The target was a DUF2283 domain-containing protein from Actinomycetota, or possibly one domain of it, with the sequence: MSLRAGPYTFNHVTYDGPSDVLYAAIASPGAAAERRPTPEAHVLRFDSRGRFAGIILVSPREQLEREGGVFISLPDGSRARVQGFDRLLGDTNEY

The starting binder was a nanobody (VHH) of 113 residues: DVQLVESGGGLVQPGGSLRLSCAASESILRLHNMAWYRQGPGEQRELVAVILRDGSPFYADSVKGRFTISRDNAKNMVYLLMSNLRPEDTAVYYCNRVDGGPWGQGTQVTVSS

This is the structural model for those sequences.
């Protein structure tokens, strides 16, 4: 299961339905890393070497429902639509 | 809907400190990721800080190192401790659920010499 945003593919995805928080990593779930919020109230994660390592989507279900999509500002400042989250909801919801 | 009440704003000199508080009409803040936003005159509301349900904080670059977001789930409160305030921090400050519902009235912070 993966998500995409701009040039990045996140291969390790965990969604916490009750809190509506999604964790996504490019290579693997990592140790503690530097975190930087985005204008969309999401979070960029960087590894100990300062490399972009993943994202945390904060309330992505609420954003999808209210705005018709999930968007995040990437490290280069560009705003990207997150692809694959709606498919993930179909697979991981508490139905 | 949950009503949110912001407080703790005021007039302060540059370099000063304030602590903002966010209370909800119901004891549900522990169930949500929360954030502080601010809106200056003629500007769009902008994100200041986020605190996840587990207490993990994140900050906008403009306030990193000067502001501290925290939560007290037992008291159903979220806080923003603002230090080393600058005139550009002047704004109405709002708390809300991340991507959440209606906004409160906010609390005015004015940093002026």
């Amino acid at each position: 299961m993966s998500l995409r945003a701009g040039p990045y593919t996140f291969n390790h995805v965990t969604y916490d339905g009750p809190s509506d928080v999604l964790y996504a990593a490019i290579a693997s779930p990592g140790a503690a890393a530097e975190r930087r919020p985005t204008p969309e109230a999401h979070v960029l994660r960087f590894d100990s070497r300062g490399r972009f390592a993943g994202i945390i989507l904060v309330s992505p279900r609420e954003q999808l429902e209210r705005e018709g999509g999930v968007f995040i500002s990437l490290p280069d400042g560009s705003r990207a639509r997150v692809q694959g989250f709606d498919r993930l909801l179909g697979d991981t919801n508490e139905y | 809907d949950v009503q949110l009440v912001e407080s703790g704003g005021g007039l302060v000199q540059p370099g000063g400190s304030l602590r903002l508080s966010c209370a909800a009409s119901e004891s549900i803040l522990r169930l949500h990721n929360m954030a502080w936003y601010r809106q200056g005159p003629g500007e769009q509301r902008e994100l200041v800080a986020v605190i996840l349900r587990d207490g993990s904080p994140f900050y906008a670059d403009s306030v990193k190192g000067r502001f501290t977001i925290s939560r007290d789930n037992a008291k159903n409160m979220v806080y923003l401790l603002m230090s080393n305030l600058r005139p550009e921090d002047t704004a109405v400050y709002y708390c809300n659920r991340v991507d959440g519902g209606p906004w409160g009235q906010g609390t005015q912070v004015t940093v002026s010499s």

Residues are numbered sequentially along each chain, not by an antibody scheme. The site comprised strand residues of the target, including R35, P37, A41, V43, I56 and V58, together with helical segments around S19 and E62. All three CDRs of the starting binder touched it, as did framework residues L47 and K64. Structures and binding effects alike were computed, and would need to be confirmed by experiment. Each mutant carried one binder mutation and was compared with the best design so far.

## Mutant 1: V98M

V98, in CDR3, rested against target A41 and V58. In the V98M variant, the predicted interaction with the target was weakened. No reliable binding pose emerged. Methionine is also hydrophobic, so its greater length was the likelier difficulty.

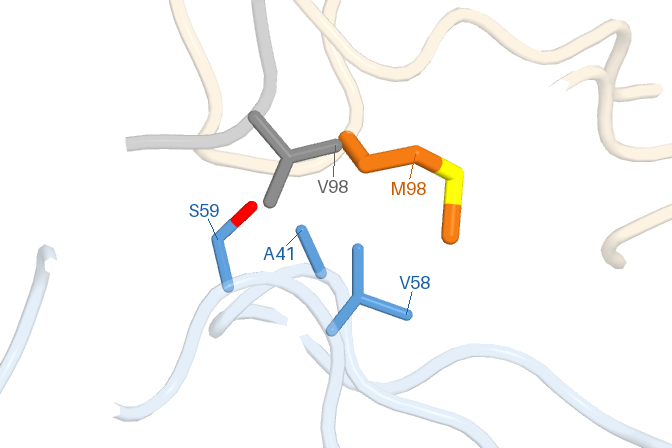
V98M beside target A41, V58 and S59, with the old side chain in gray, the new one in orange and target residues in blue. Only one of the repeated predictions is pictured each time, with dashes for its possible hydrogen bonds; the text goes by what most predictions agree on, which may be fewer bonds.

## Mutant 2: L31R

L31, in CDR1, had no consistent contact with the target. Edited by L31R, the binder was predicted to bind about as strongly as before. Arginine found no lasting partner either, which probably explains why the added charge mattered so little. The mutation was not kept.

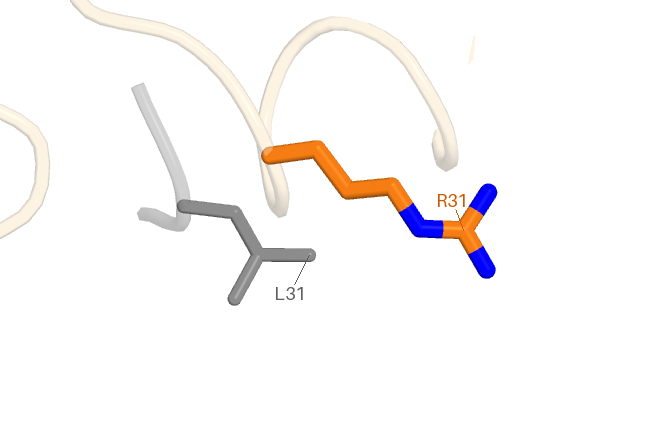
L31R, with no target residue close enough to be drawn.

## Mutant 3: R53L

R53, in CDR2, lay against S19 in a target helix. The calculations indicated that R53L strongly favored complex formation, and this mutant became the best design so far. Leucine touched the same serine. It may have offered a compact surface without bringing an unpaired charge to the interface, although the contacts alone did not account for so large a gain.

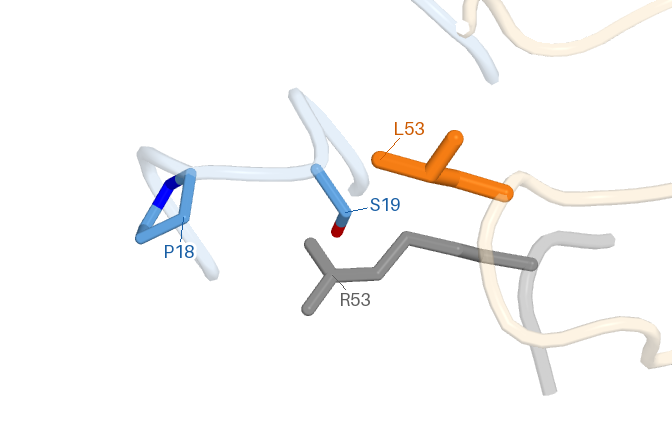
R53L beside target P18 and S19.

## Mutant 4: V50Y

V50, in CDR2, was in contact with target A41. The substitution V50Y was predicted to weaken binding greatly. The complex could not be modelled with confidence, suggesting that the space against this target strand was too tight for a phenolic ring.

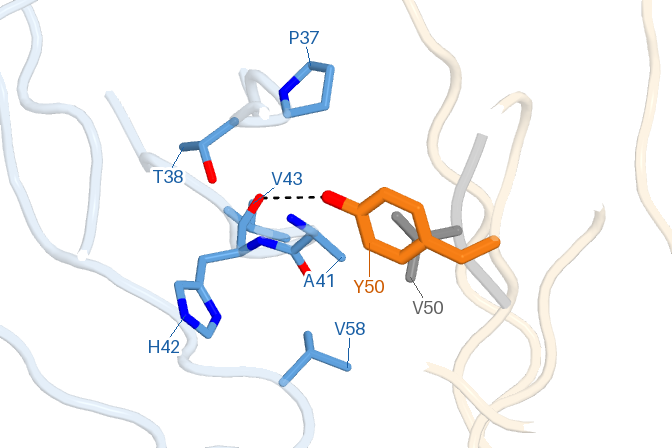
V50Y among target P37, T38, A41, H42, V43 and V58.

## Mutant 5: V98E

This mutation placed an acid where V98 met target A41 and V58. In the V98E variant, predicted recognition of the target was much poorer, with no dependable pose. Glutamate, like methionine, is longer than valine, and it would also have had to shed water from its charge against a nonpolar surface.

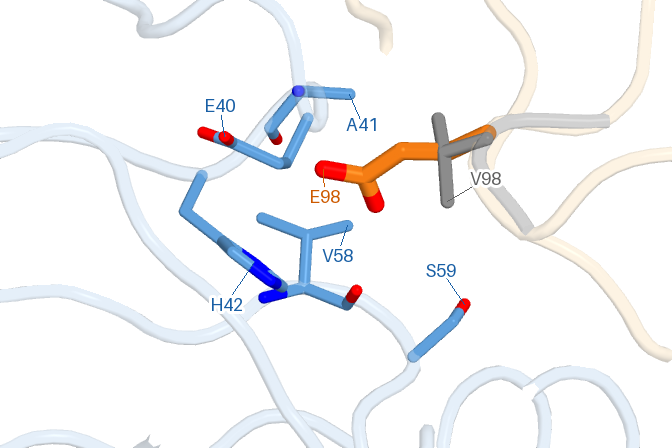
V98E laid onto the earlier design's pose, near target E40, A41, H42, V58 and S59.

## Mutant 6: G101R

G101, in CDR3, only grazed target R66. With G101R in place, predicted binding fell. The arginine made no stable contact, while binder D99 moved away from target E62 and toward the similarly charged E67. Losing a flexible glycine may have reshaped the loop, and a positive charge was probably ill suited to the vicinity of target R66.

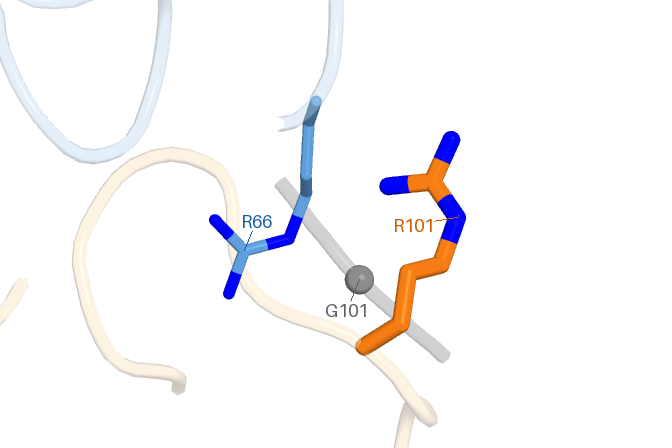
G101R beside target R66.

## Mutant 7: N33R

N33, in CDR1, hydrogen-bonded to target S59 and the backbone of target S19, and also touched target V58. In the N33R variant, the modelled interaction was severely weakened. No convincing pose was found. The short amide had bridged separate stretches of the target, a role for which arginine was probably too long.

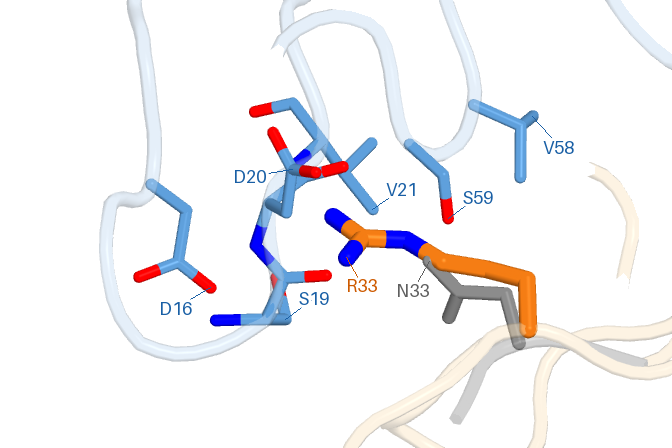
N33R laid onto the earlier design's pose, near target D16, S19, D20, V21, V58 and S59.

## Mutant 8: L52F

L52, in CDR2, sat against target strand residues V21 and V58. With the L52F mutation, the binder was expected to bind far less strongly, and its position on the target became uncertain. Hydrophobicity was evidently not enough: a broad, rigid ring probably fitted these valines less well than leucine did.

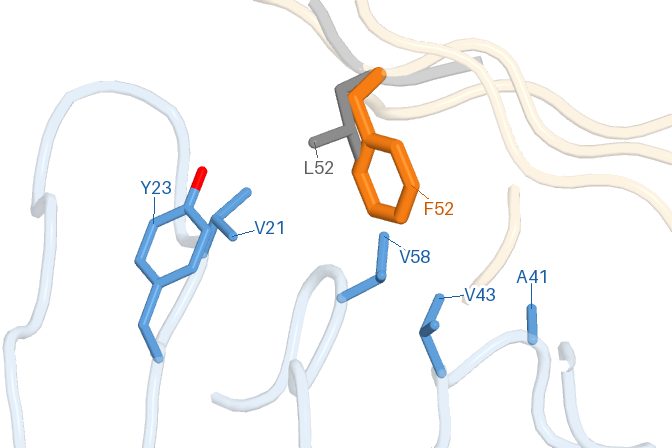
L52F laid onto the earlier design's pose, near target V21, Y23, A41, V43 and V58.

## Mutant 9: L52D

The same leucine, lying on target V21 and V58, was next exchanged for aspartate. The calculations indicated that L52D strongly disfavored complex formation, and they yielded no trustworthy pose. Aspartate branches at the same point as leucine, but it is shorter and charged, and the valine side chains could offer its carboxylate no partner.

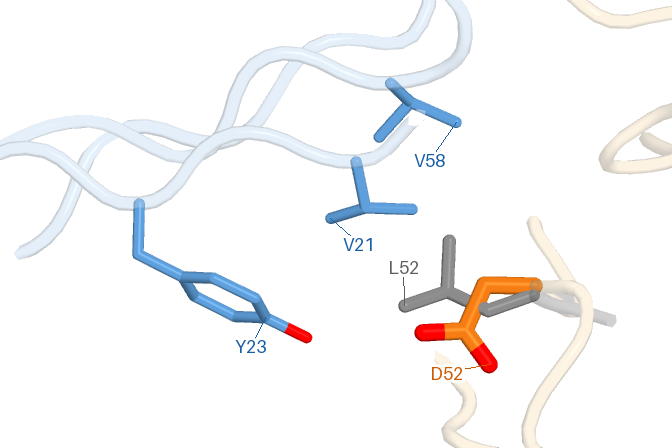
L52D laid onto the earlier design's pose, near target V21, Y23 and V58.

## Mutant 10: L53I

L53, in CDR2, leaned on target S19. Its replacement by the isomer isoleucine was predicted to weaken binding sharply. I53 still touched that serine, but binder K64 lost a hydrogen bond to the backbone of target R35. Branching nearer the main chain may have shifted CDR2, implying that leucine's advantage involved shape as well as the absence of charge.

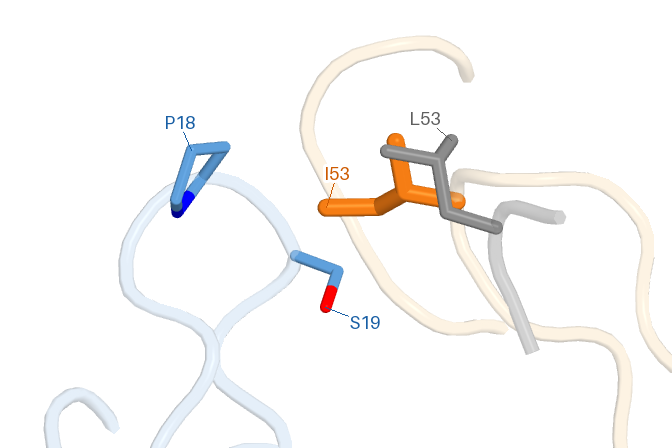
L53I beside target P18 and S19.

## Mutant 11: V98A

Here V98, the CDR3 residue on target A41 and V58, was changed to alanine. In the V98A variant, computed recognition of the target was much better, and it became the best design so far, carrying R53L as well. A98 touched only target V58, while binder D99 gained contact with target Q63. Together with the methionine and glutamate results, this suggested a crowded position where a smaller side chain let CDR3 settle.

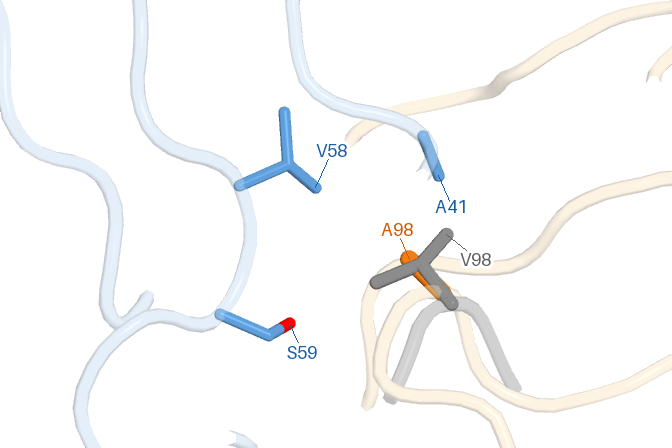
V98A beside target A41, V58 and S59.

## Mutant 12: L52T

L52 still spanned target V21 and V58 in the new background. With L52T in place, predicted binding fell steeply. Threonine kept the contact with target V21 but not V58, and binder D54 came close to another acid, target D16. With phenylalanine and aspartate also disfavored, the position appeared to need leucine's combination of reach, shape and nonpolar character.

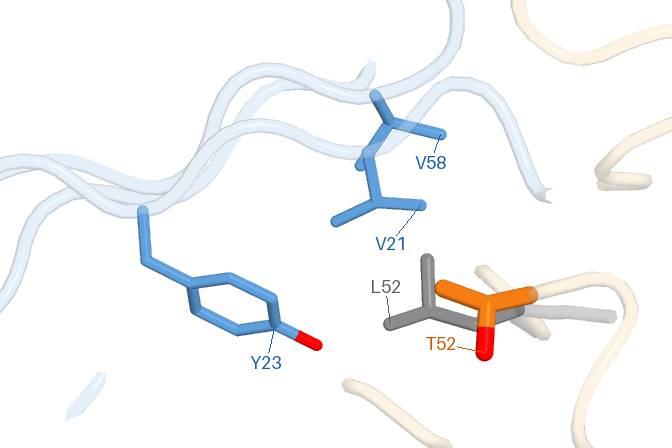
L52T beside target V21, Y23 and V58.

## Mutant 13: R97L

R97, in CDR3, lay near the like charge of target R66. In the R97L variant, the predicted interaction was weakened. Leucine made no persistent contact, although binder Y37 gained a hydrogen bond to the backbone of target P39 and binder L47 reached target T38. These changes did not explain the loss. Possibly the arginine's attraction to nearby target E62 had outweighed the repulsion.

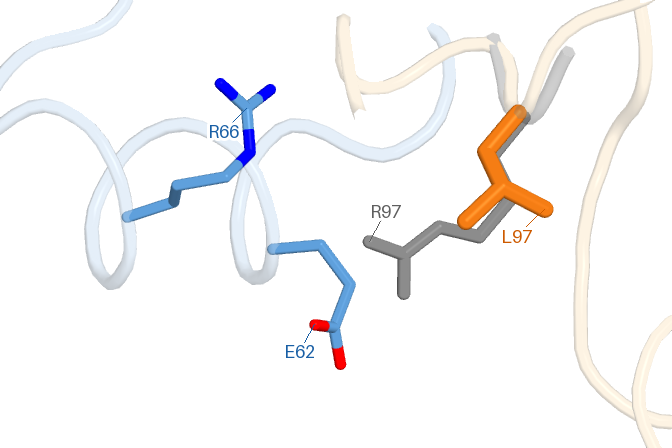
R97L beside target E62 and R66.

## Mutant 14: D99N

D99, in CDR3, touched target E62 and Q63, bringing its charge close to that of the glutamate. Carrying D99N, the binder was expected to bind about equally well. N99 retained the contact with target Q63, hydrogen-bonded to the backbones of target E40 and V58, and used its own backbone to bond to target R66. Binder R97 was no longer near that arginine. The new bonds may simply have replaced bonds to water, and the mutation was not retained.

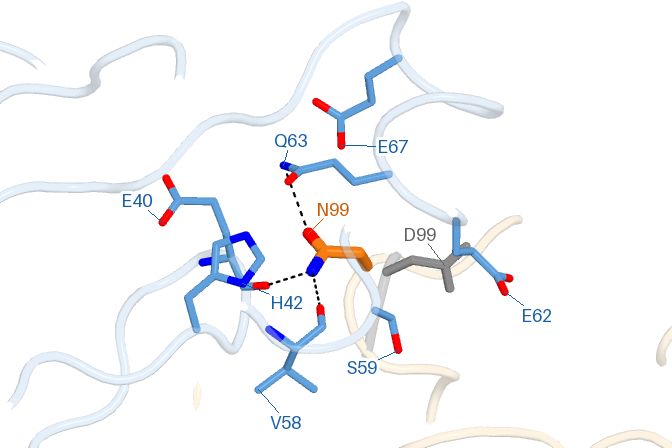
D99N among target E40, H42, V58, S59, E62, Q63 and E67.

## Mutant 15: F58L

Binder F58, in CDR2, covered target strand residues R35, V43 and I56. The calculations indicated that F58L heavily disfavored complex formation. Leucine only brushed these residues and target V58. Binder V50 lost contact with target A41, binder L52 with target V58, and binder H32 lost its hydrogen bond to target E62, while binder D54 approached the acidic target D16. The broad ring had probably held much of the interface in place.

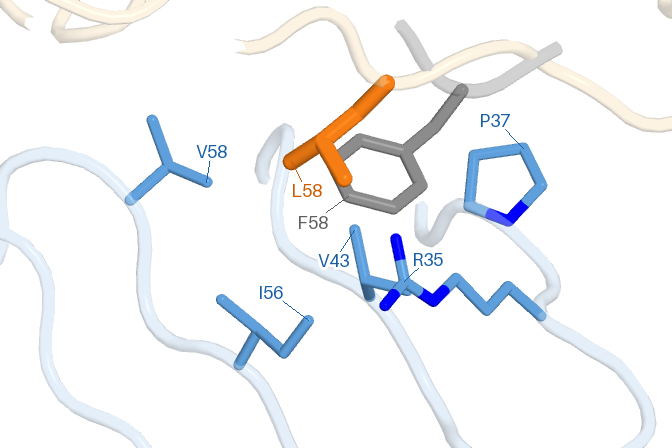
F58L among target R35, P37, V43, I56 and V58.

## Mutant 16: L53R

L53, resting on target S19, was returned to the original arginine, now in the presence of A98. This CDR2 reversion was predicted to weaken binding considerably. R53 touched target S19 and even added a hydrogen bond to the backbone of target P18. That bond apparently did not repay the cost of confining a long, charged side chain, and leucine was thus preferred in both backgrounds.

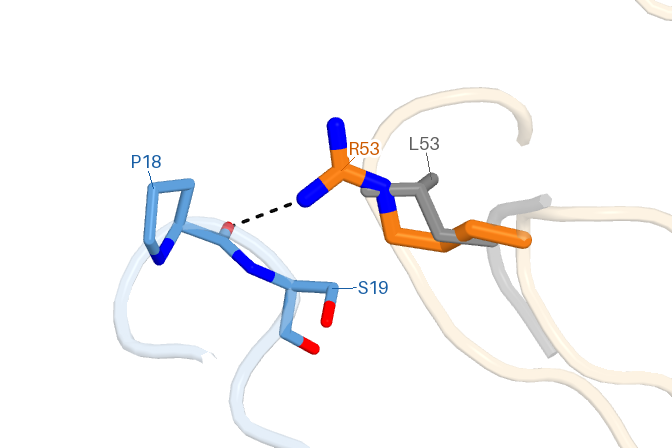
L53R beside target P18 and S19.

## Mutant 17: A98N

A98, in CDR3, made its contact with target V58. In the A98N variant, modelled recognition of the target was far poorer. Asparagine touched target A41 and V58 and hydrogen-bonded to the latter's backbone, but binder D99 lost contact with target Q63. As with valine, the extra bulk seemed to displace the neighboring residue, again pointing to a shortage of room.

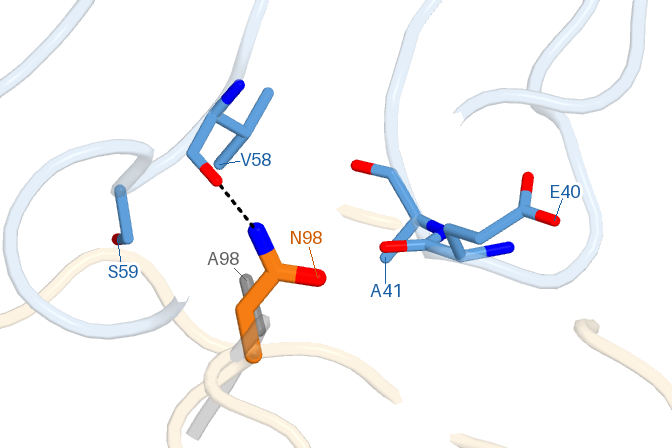
A98N beside target E40, A41, V58 and S59.

## Mutant 18: G100S

G100, in CDR3, formed a backbone hydrogen bond to target R66. With G100S in place, predicted binding rose, and this mutant became the best design so far. Serine hydrogen-bonded instead to E67 in a target helix. Binder Y37 gained a bond to the backbone of target P39, and binder D99 moved from target Q63 to P39, near the like charge of target E40. Binder H32 lost its bond to target E62. The hydroxyl probably anchored the loop, though its contribution could not be separated from this rearrangement.

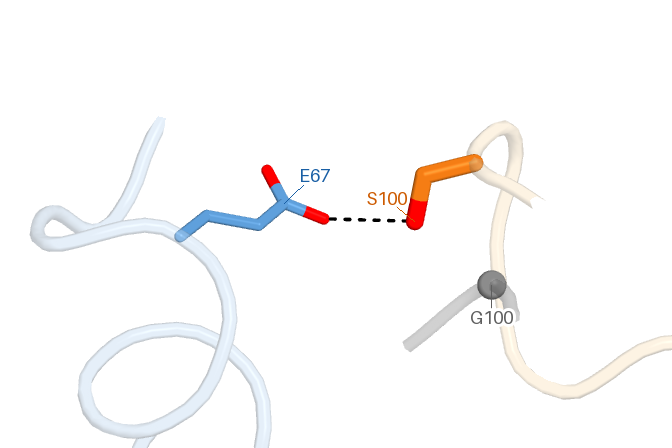
G100S beside target E67.

## Mutant 19: Y59F

Y59, in CDR2, made only glancing contact with target R35 and P37. In the Y59F variant, the predicted interaction was essentially preserved. Phenylalanine still skimmed target P37, suggesting that the hydroxyl contributed little at this edge of the site. The mutation was not carried forward.

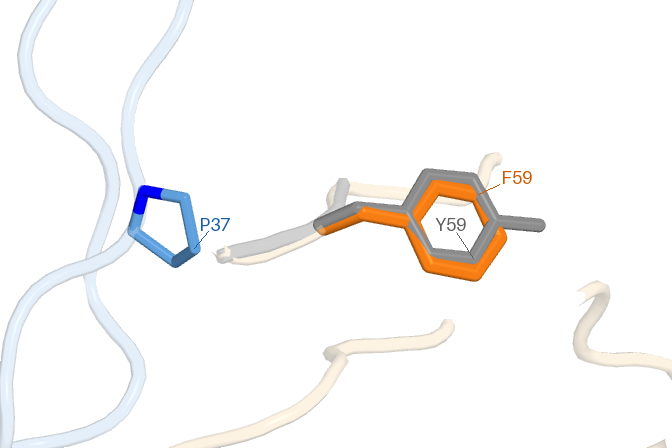
Y59F beside target P37.

## The final design

The best design overall combined R53L, V98A and G100S. It was predicted to bind far better than the starting nanobody, with a confidently modelled interface. Its sequence was: DVQLVESGGGLVQPGGSLRLSCAASESILRLHNMAWYRQGPGEQRELVAVILLDGSPFYADSVKGRFTISRDNAKNMVYLLMSNLRPEDTAVYYCNRADSGPWGQGTQVTVSS

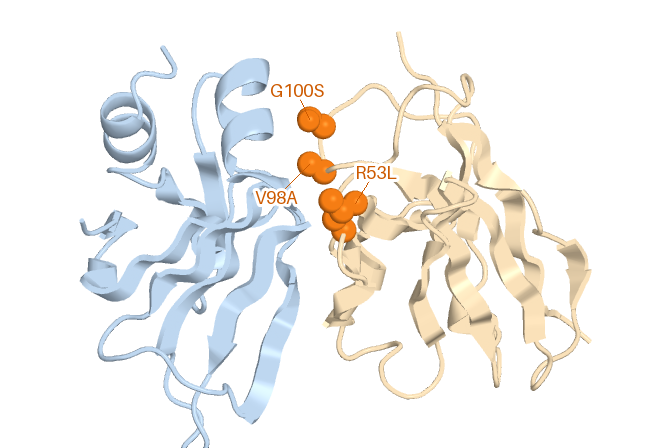
The final complex, with the target in pale blue, the binder in pale orange and the side chains that differ from the start as orange spheres.

The predictions favored a closely fitted nonpolar surface against the target's strands. On the binder, this meant an aromatic ring at position 58 over target R35, P37, V43 and I56, leucine at 52 across target V21 and V58, and a compact valine at 50 on target A41 and V58. Position 53 favored leucine over both arginine and isoleucine beside target S19, and position 98 did best with alanine, the smallest residue tried there.

Around this core, the predictions favored well-placed polar groups: asparagine at binder position 33 to bridge target S19 and S59, serine at 100 to reach target E67, and arginine at 97, which formed a salt bridge with target E62 in the final model. Binder D99 paired with target R79 in that model, although asparagine had served about as well before G100S was introduced. Positions 31 and 59 tolerated the substitutions tested.

The calculations argued against added bulk at binder positions 33, 50, 52, 98 and 101, against smaller side chains at 52 and 58, and against acids facing the target's hydrophobic patch. Extra hydrogen bonds did not reliably improve predicted binding, which appeared to depend first on side chains of suitable size and shape.